# Fitting a helical minibinder to a Bacillota Se/S carrier-like domain

A surface that mixes charged side chains, nonpolar patches and exposed backbone poses a chemical problem. Covering its nonpolar parts releases water favorably, but any polar group buried along the way needs a new partner. Such a surface, built from strands and loops, formed the site on this target, a putative Se/S carrier protein-like domain-containing protein from Bacillota.

Target sequence, possibly one domain of the protein: MQEYGVVLFYSTHEAMKAEKLAKEAQLNVRIIPTPEKIHASCGFSLKYELAEEAALCARLLQAEVQAEGFYHVKREGLKTEYELREDL

Starting binder, a helical design of 89 residues: SKLEEAFDRFLDLVDAYGQNEERLEEEAERLKKKGRKRAYRDMKFVVKAYKEMKKAKSEKEKERIFEKRFPEENVRERLIALMEAIENQ

Predicted complex (target, then binder):
């Protein structure tokens, strides 16, 4: 069982900027193609560790990078469950 | 481990295409048409691994199938390069 976050952006440019900011802050993130089951404006998203979520959100806020939405994901092999986090 | 990371990257890719064989194959053909020869080859391996993996009954067997289709130690780097080729379209 793996648990992680996926944050969505309105454009590829913003996703790439978010990745850069997060890596500069030593956060463990990775650009991924947006999972098919997640409806998003952009085909690329940022995968992040849930333990680092608060730090990531703070960095995005500081840089005025607007996230389209946040999902928490539970993965067990080929089985993946997505939970939209409306509180983020 | 590098193998665990490589497998995780494989799963991220498969999820991006909705775990749909036809969509995965369409992406492989798109990479071929764009002249991305190495990425096309690796995407075809992804499709083959996924097709076989769907039939597996355990997580251990799924990992064995992945290792069979990507036996080289550079599999992580191959998947990273594949993802970059997909991004740069």
């Amino acid at each position: 069982m793996q648990e992680y976050g996926v944050v969505l952006f309105y454009s590829t440019h913003e996703a790439m900027k978010a990745e850069k900011l997060a890596k500069e802050a030593q956060l463990n993130v990775r650009i991924i193609p947006t999972p098919e089951k997640i409806h998003a404006s952009c085909g690329f998203s940022l995968k992040y560790e849930l333990a680092e979520e608060a730090a990531l959100c703070a960095r995005l806020l500081q840089a005025e990078v607007q996230a389209e939405g946040f999902y928490h994901v539970k993965r067990e092999g080929l089985k993946t469950e997505y939970e939209l986090r409306e509180d983020l | 481990s590098k193998l665990e990371e490589a497998f995780d990257r494989f799963l991220d890719l498969v999820d991006a295409y909705g775990q749909n064989e036809e969509r995965l194959e369409e992406e492989a053909e798109r990479l071929k048409k764009k002249g991305r020869k190495r990425a096309y080859r690796d995407m075809k391996f992804v499709v083959k691994a996924y097709k076989e993996m769907k039939k597996a009954k355990s997580e251990k067997e799924k990992e064995r199938i992945f290792e069979k289709r990507f036996p080289e130690e550079n599999v992580r780097e191959r998947l990273i390069a594949l993802m970059e080729a997909i991004e740069n379209q």

All structures and outcomes described here were predicted by computer, not measured. Each step made one swap in the binder and was compared with the running best, from which it was built.

## The first helix and the target's loops

Step 1 swapped A to L at position 16, in the binder's first helix, where alanine rested against target P33. The variant scored far below the starting design. No reliable bound arrangement emerged, so leucine's contacts could not be read. A likely explanation was that the helix lay close enough to the target to admit a methyl group and little more.

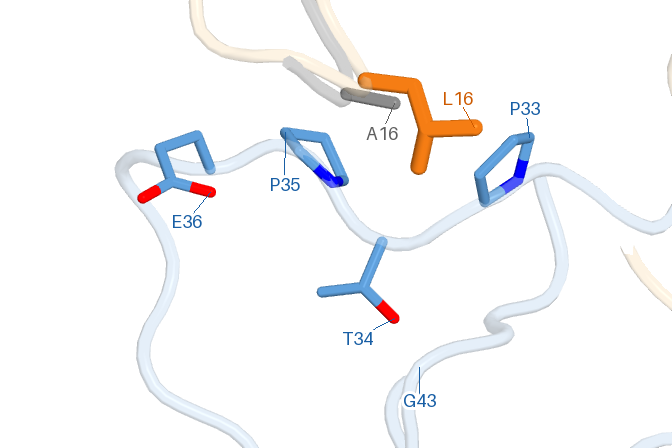
A to L at position 16, overlaid on the earlier pose, with the old side chain gray, the new one orange and target residues, including P33, T34, P35 and E36, blue. These views use one predicted model apiece and draw its polar contacts as dashes; some don't hold up in repeat predictions, and the text doesn't count them.

Step 2 swapped V to L at position 14, a first-helix site with no consistent contact with the target. This design scored above the start and became the running best, so L14 was carried forward. The leucine only grazed target L78. Elsewhere, binder L13 met target P33 and binder E59 hydrogen-bonded to the backbone of target G77, while binder Q19, R23 and M83 lost interactions. Leucine favors helices more than valine does, so it may have helped by steadying or reseating the helix.

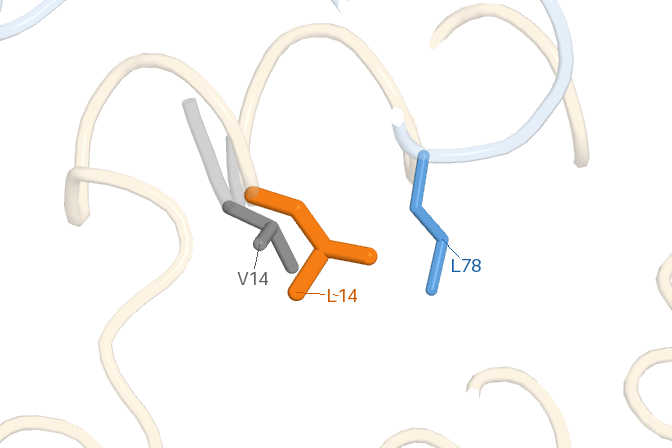
V to L at position 14, beside target L78.

In step 3 the swap was Y to G at position 50, in the third helix, whose tyrosine leaned on target L78. The result was about level with the running best, and Y50 stayed. Glycine made no lasting contact and binder D8 lost its salt bridges, but binder Q19, R23 and M83 recovered their earlier interactions. These shifts may have offset one another, or the ring may have contributed little.

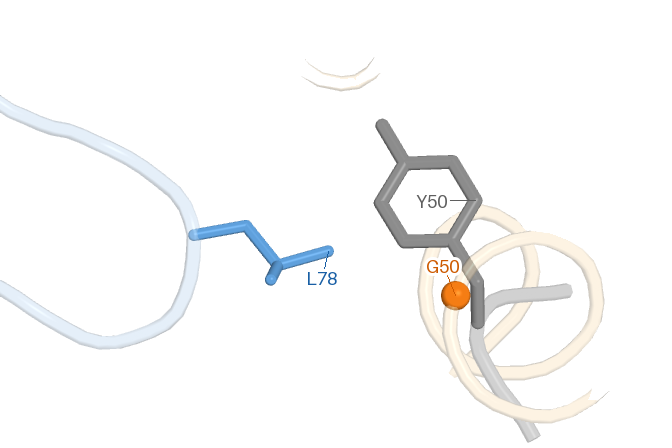
Y to G at position 50, with target L78.

## The target's basic cluster

Step 4 swapped D to W at position 8, in the first helix. The aspartate hydrogen-bonded to target Q2 and formed salt bridges with a cluster of basic target residues, R30, K47 and R75. Tryptophan scored far below the running best and left the binder without a dependable placement. A large, neutral ring was probably a poor fit among these polar groups.

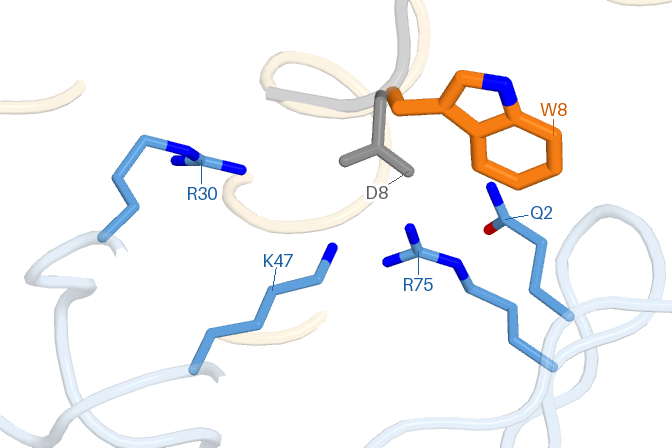
D to W at position 8, overlaid on the earlier pose, with target Q2, R30, K47 and R75.

One helical turn along, step 5 swapped D to Y at position 12. This aspartate paired with the same basic residues and also lay against target I32. The variant scored far below the running best, and its docking was uncertain. Removing a negative charge from among clustered positive ones, while adding bulk, was the likely cause.

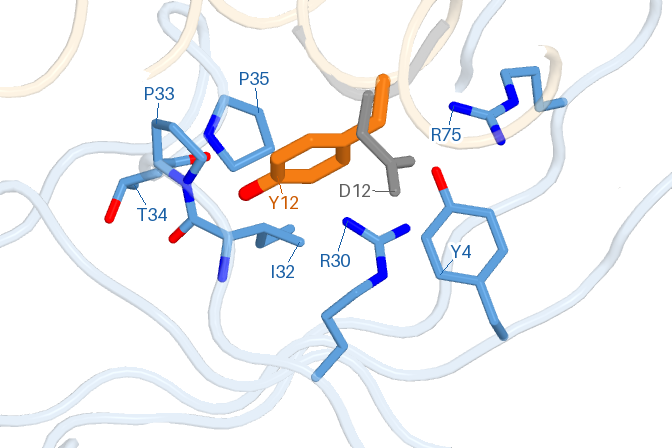
D to Y at position 12, overlaid on the earlier pose, near target residues including R30, I32 and R75.

Step 6 swapped D to L at position 8, again replacing the partner of target Q2 and the basic cluster. Leucine scored far below the running best, with no convincing model of the complex. Since leucine is much smaller than tryptophan, the two results together suggested that this position needed polarity and that size alone was not the issue.

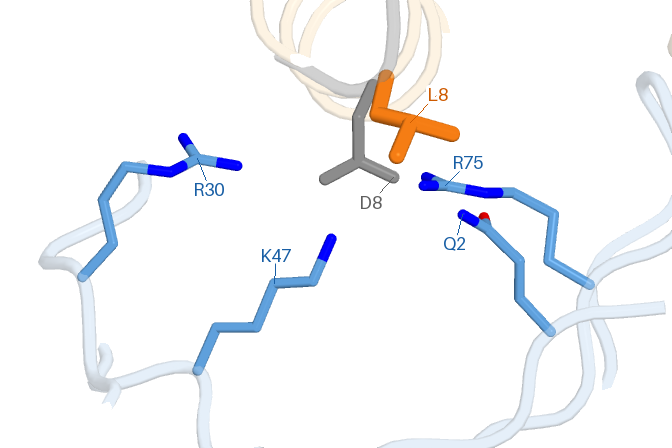
D to L at position 8, overlaid on the earlier pose, among target Q2, R30, K47 and R75.

Step 7 reversed a charge, R to E at position 9. The first-helix arginine lay against target R30, placing two positive groups close together. The design scored about the same as the running best, and the swap was not kept. Glutamate formed a salt bridge with target R30, but binder D8 lost its bridges and binder R76 came near that same target arginine. The charge pairing seemed to have been rearranged without a net gain.

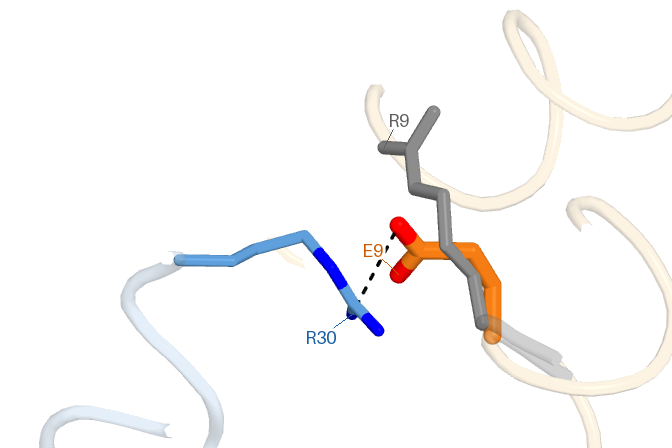
R to E at position 9, next to target R30.

Step 8 swapped D to H at position 15, in the first helix. The aspartate formed a salt bridge with target R75 and a hydrogen bond with target T80, while its backbone bonded to that of target E36. Histidine scored far below the running best and gave no trustworthy binding geometry. Its larger, mostly neutral ring probably could not serve both side-chain partners as a carboxylate did.

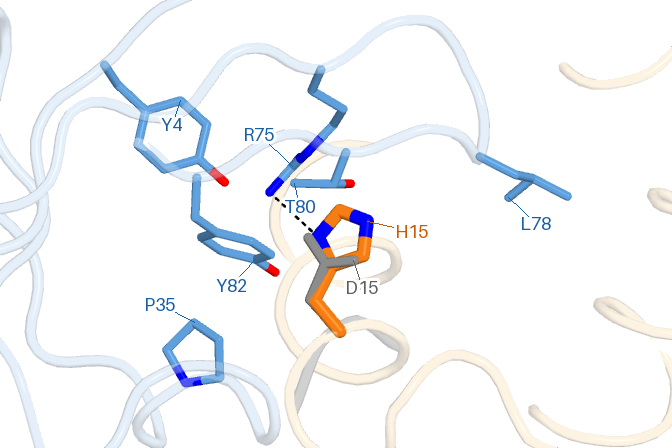
D to H at position 15, with target Y4, P35, R75, L78, T80 and Y82.

## The P33 patch and the first helix beside it

Step 9 swapped E to F at position 87, in the fifth helix, where glutamate touched target P33 in the running best. The variant scored far above that design and replaced it, carrying F87 forward with L14. Phenylalanine lay against both P33 and F44 of the target, while binder N88 gave up its contact with F44. Proline and phenylalanine rings offer nonpolar surfaces, which an aromatic side chain could presumably cover without the cost of stripping water from a charge.

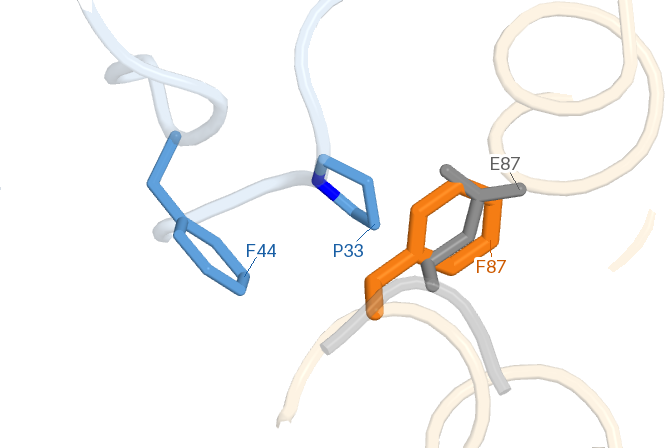
E to F at position 87, with target P33 and F44.

Step 10 swapped L to F at position 14, where leucine just brushed target L78. The design scored far below the running best and could not be placed on the target with confidence. So light a contact did not explain so large a drop, although the rigid ring may have disturbed the binder's own packing.

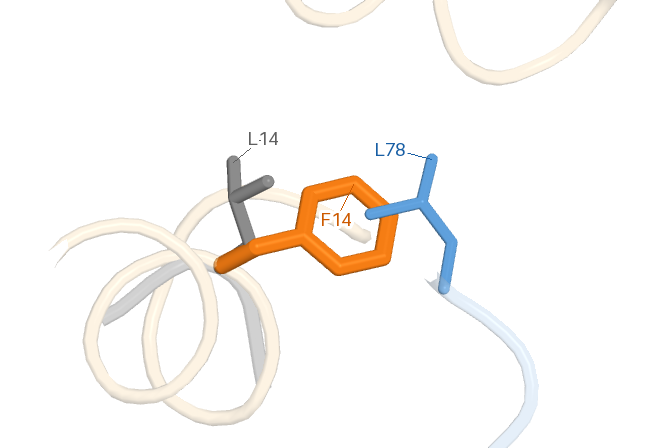
L to F at position 14, near target L78.

Next door, step 11 swapped L to F at position 13, whose leucine sat against target P33. This variant scored far below the running best. Phenylalanine held no steady contact with the target, and binder D12 stopped nestling against target K47, though binder R23 regained a salt bridge with target E36. The ring apparently did not fit where leucine had, even though the same residue suited the P33 patch from position 87.

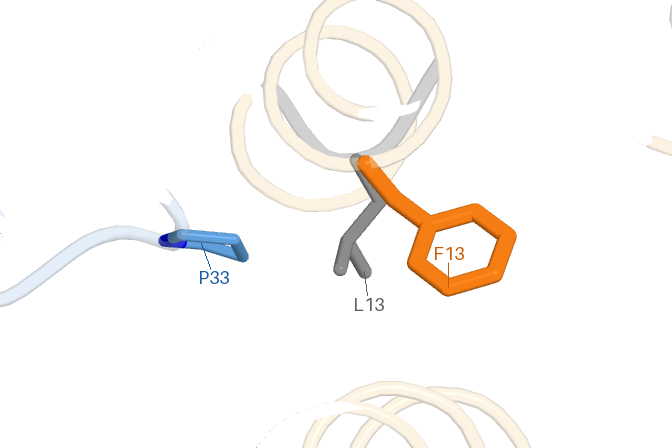
L to F at position 13, beside target P33.

Step 12 swapped D to Q at position 15, replacing the acid that engaged target R75 and T80 with a longer, neutral amide. Glutamine scored far below the running best. It kept the backbone bond to target E36 and found a hydrogen bond to target Y4, but lost both original side-chain partners, and binder D8 let go of target Q2. The new bond seemed a poor substitute for the charged network.

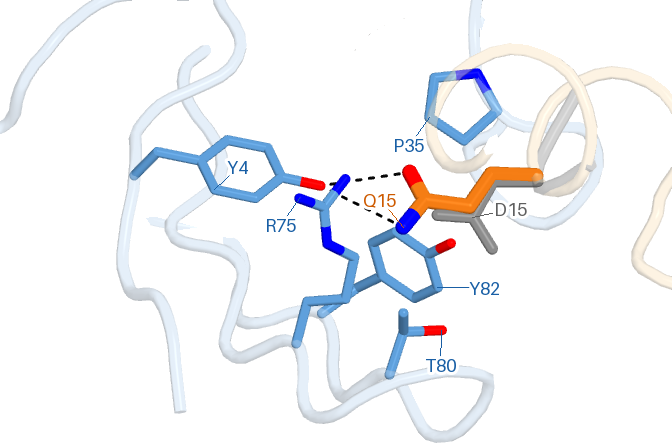
D to Q at position 15, with target Y4, P35, R75, T80 and Y82.

In step 13 the swap was Q to L at position 19, in the loop after the first helix, where glutamine lightly touched target L78. The result scored below the running best. Leucine found no stable partner, and although binder A16 gained a backbone bond to target E36, binder D12 and E59 lost some packing. Glutamine bonded to the backbone of target L78 in several other models, so losing that option may have mattered.

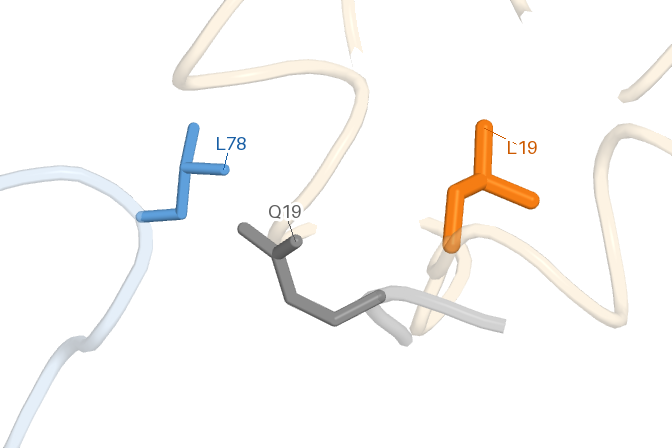
Q to L at position 19, near target L78.

Step 14 swapped Y to K at position 17, a first-helix residue in glancing contact with target E36. Despite offering that glutamate an opposite charge, lysine scored far below the running best, and no well-defined complex resulted. The interface contacts did not account for this. Tyrosine may instead have been supporting the binder's fold.

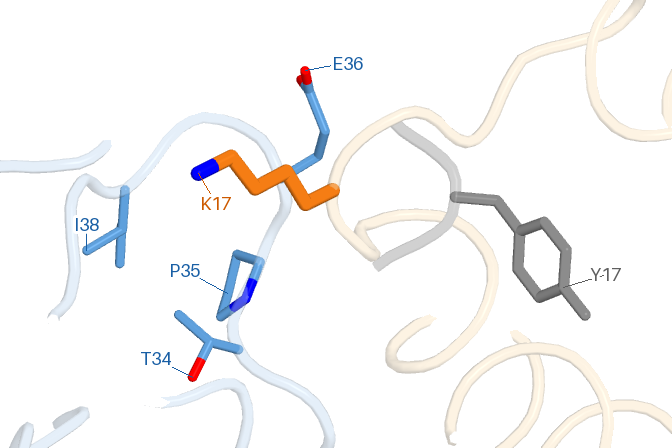
Y to K at position 17, overlaid on the earlier pose, with target T34, P35, E36 and I38.

Step 15 swapped D to E at position 15, lengthening the partner of target R75 and T80 by one carbon. Glutamate scored below the running best, though by less than histidine or glutamine had. It kept the bonds to target E36 and T80 and reached target Y82, but made no salt bridge with R75. Taken together, the swaps here suggested that both negative charge and short reach mattered.

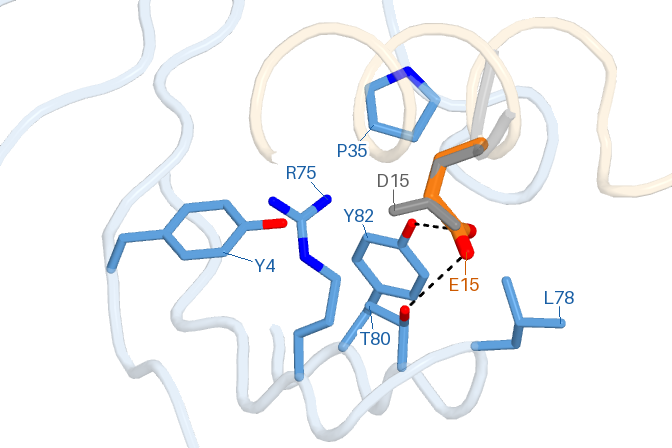
D to E at position 15, with target residues including R75, T80 and Y82.

## The G77–L78 loop and the central contacts

Step 16 swapped K to Q at position 62, in the fourth helix, where lysine lay across target G77 and L78. Scoring far above the running best, this variant took its place, and Q62 joined L14 and F87. Glutamine stayed against target L78 and hydrogen-bonded to its backbone. Binder L11, M53 and E59 also gained contacts with target G77, L78 and E76, respectively. The amide probably satisfied an exposed backbone group and let the binder settle more closely around the loop.

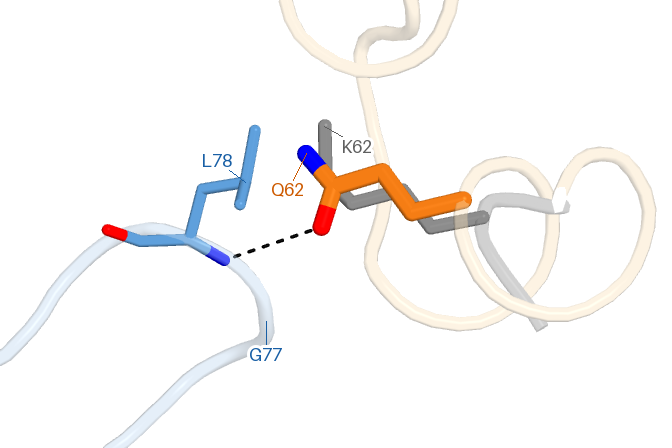
K to Q at position 62, with target G77 and L78.

Step 17 swapped L to Y at position 11, where the first-helix leucine touched target R75, G77 and L78. Tyrosine scored below the running best. It touched the same residues, but binder D8 lost its hydrogen bonds to target Q2 and R75, and binder E59 left target E76. The larger ring may have pushed neighboring parts of the interface apart.

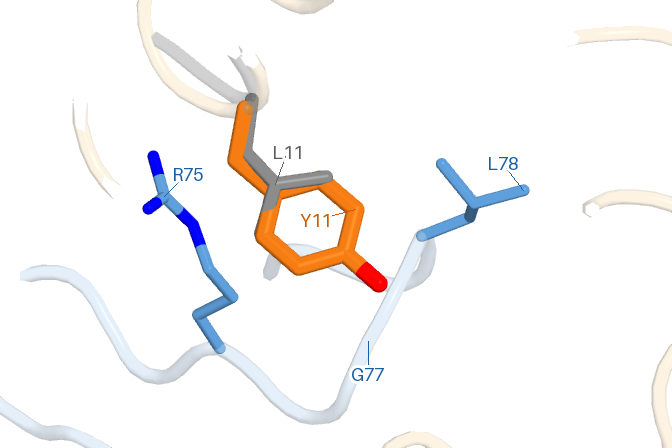
L to Y at position 11, with target R75, G77 and L78.

Step 18 swapped A to T at position 16, the methyl group facing target P33. The design scored far below the running best. Threonine preserved that contact and even added a hydrogen bond to the proline's backbone, while binder D12 lost its packing against target K47. As with leucine here, crowding was the likeliest reason, and an extra bond did not make up for it.

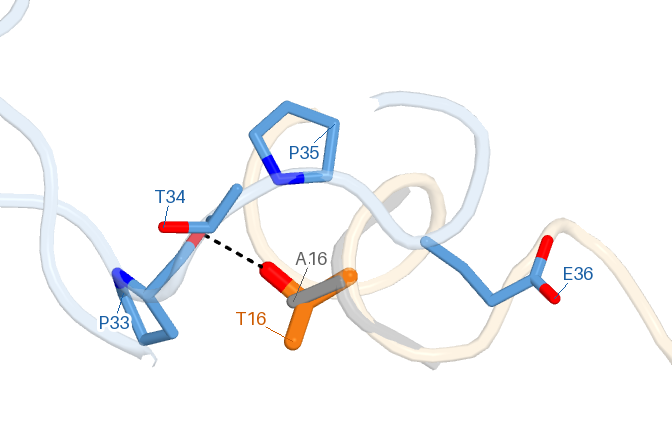
A to T at position 16, beside target P33, T34, P35 and E36.

Step 19 applied D to Y at position 12 to the current running best, in which the aspartate still bridged target R30, K47 and R75 and touched I32. The variant scored below the running best. This time tyrosine had a defined place against target I32 and K47, but the salt bridges were gone and binder F87 lost target F44. The swaps kept since step 5 may have held the binder in place and softened the penalty.

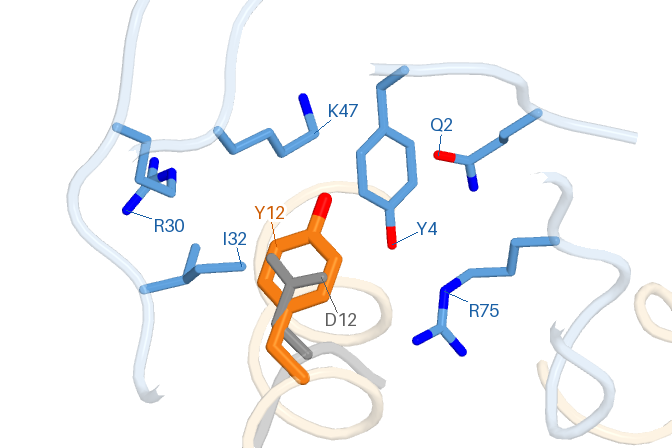
D to Y at position 12, with target Q2, Y4, R30, I32, K47 and R75.

## The whole interface

The overall best was the design from step 16, which combined V to L at position 14, E to F at position 87 and K to Q at position 62. It scored far above the start, and its interface was predicted with confidence.

Final sequence: SKLEEAFDRFLDLLDAYGQNEERLEEEAERLKKKGRKRAYRDMKFVVKAYKEMKKAKSEKEQERIFEKRFPEENVRERLIALMEAIFNQ

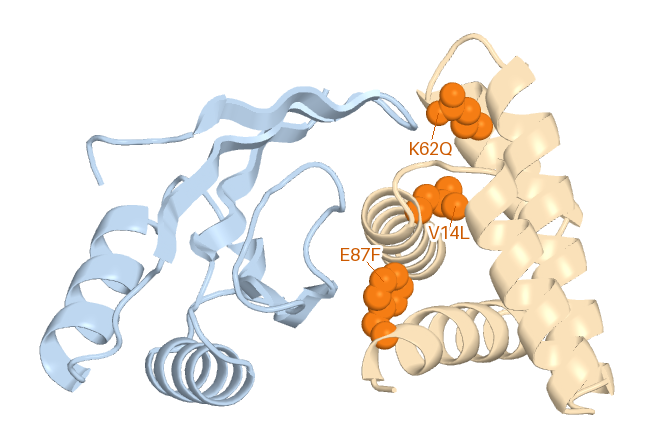
The final complex, with the target pale blue, the binder pale orange and the side chains that differ from the start shown as orange spheres.

## What this target wants from a binder

The predictions favored short acidic side chains along the first helix, with binder D12 facing target R30, K47 and R75, and binder D15 paired with target R75. Binder D8 was also preferred to nonpolar replacements, perhaps for its hydrogen bonding, since its salt bridges were absent from the best design.

Around target P33, the models favored a nonpolar cover of the right shape, with a small alanine at binder position 16, leucine at 13 and a phenylalanine at 87 that also reached target F44. At the target's G77–L78 loop, they favored leucines at binder positions 11 and 14, along with glutamines at 19 and 62 that could bond to the loop's backbone. Binder positions 9 and 50 each tolerated the one swap tried.

The predictions argued against neutralizing the binder's interface aspartates, lengthening D15, enlarging A16, placing aromatic rings at 11, 13 or 14, or trading Y17 for lysine or Q19 for leucine. An added hydrogen bond was not enough on its own, and predicted binding benefited from one only when the surrounding fit and charge pairing survived.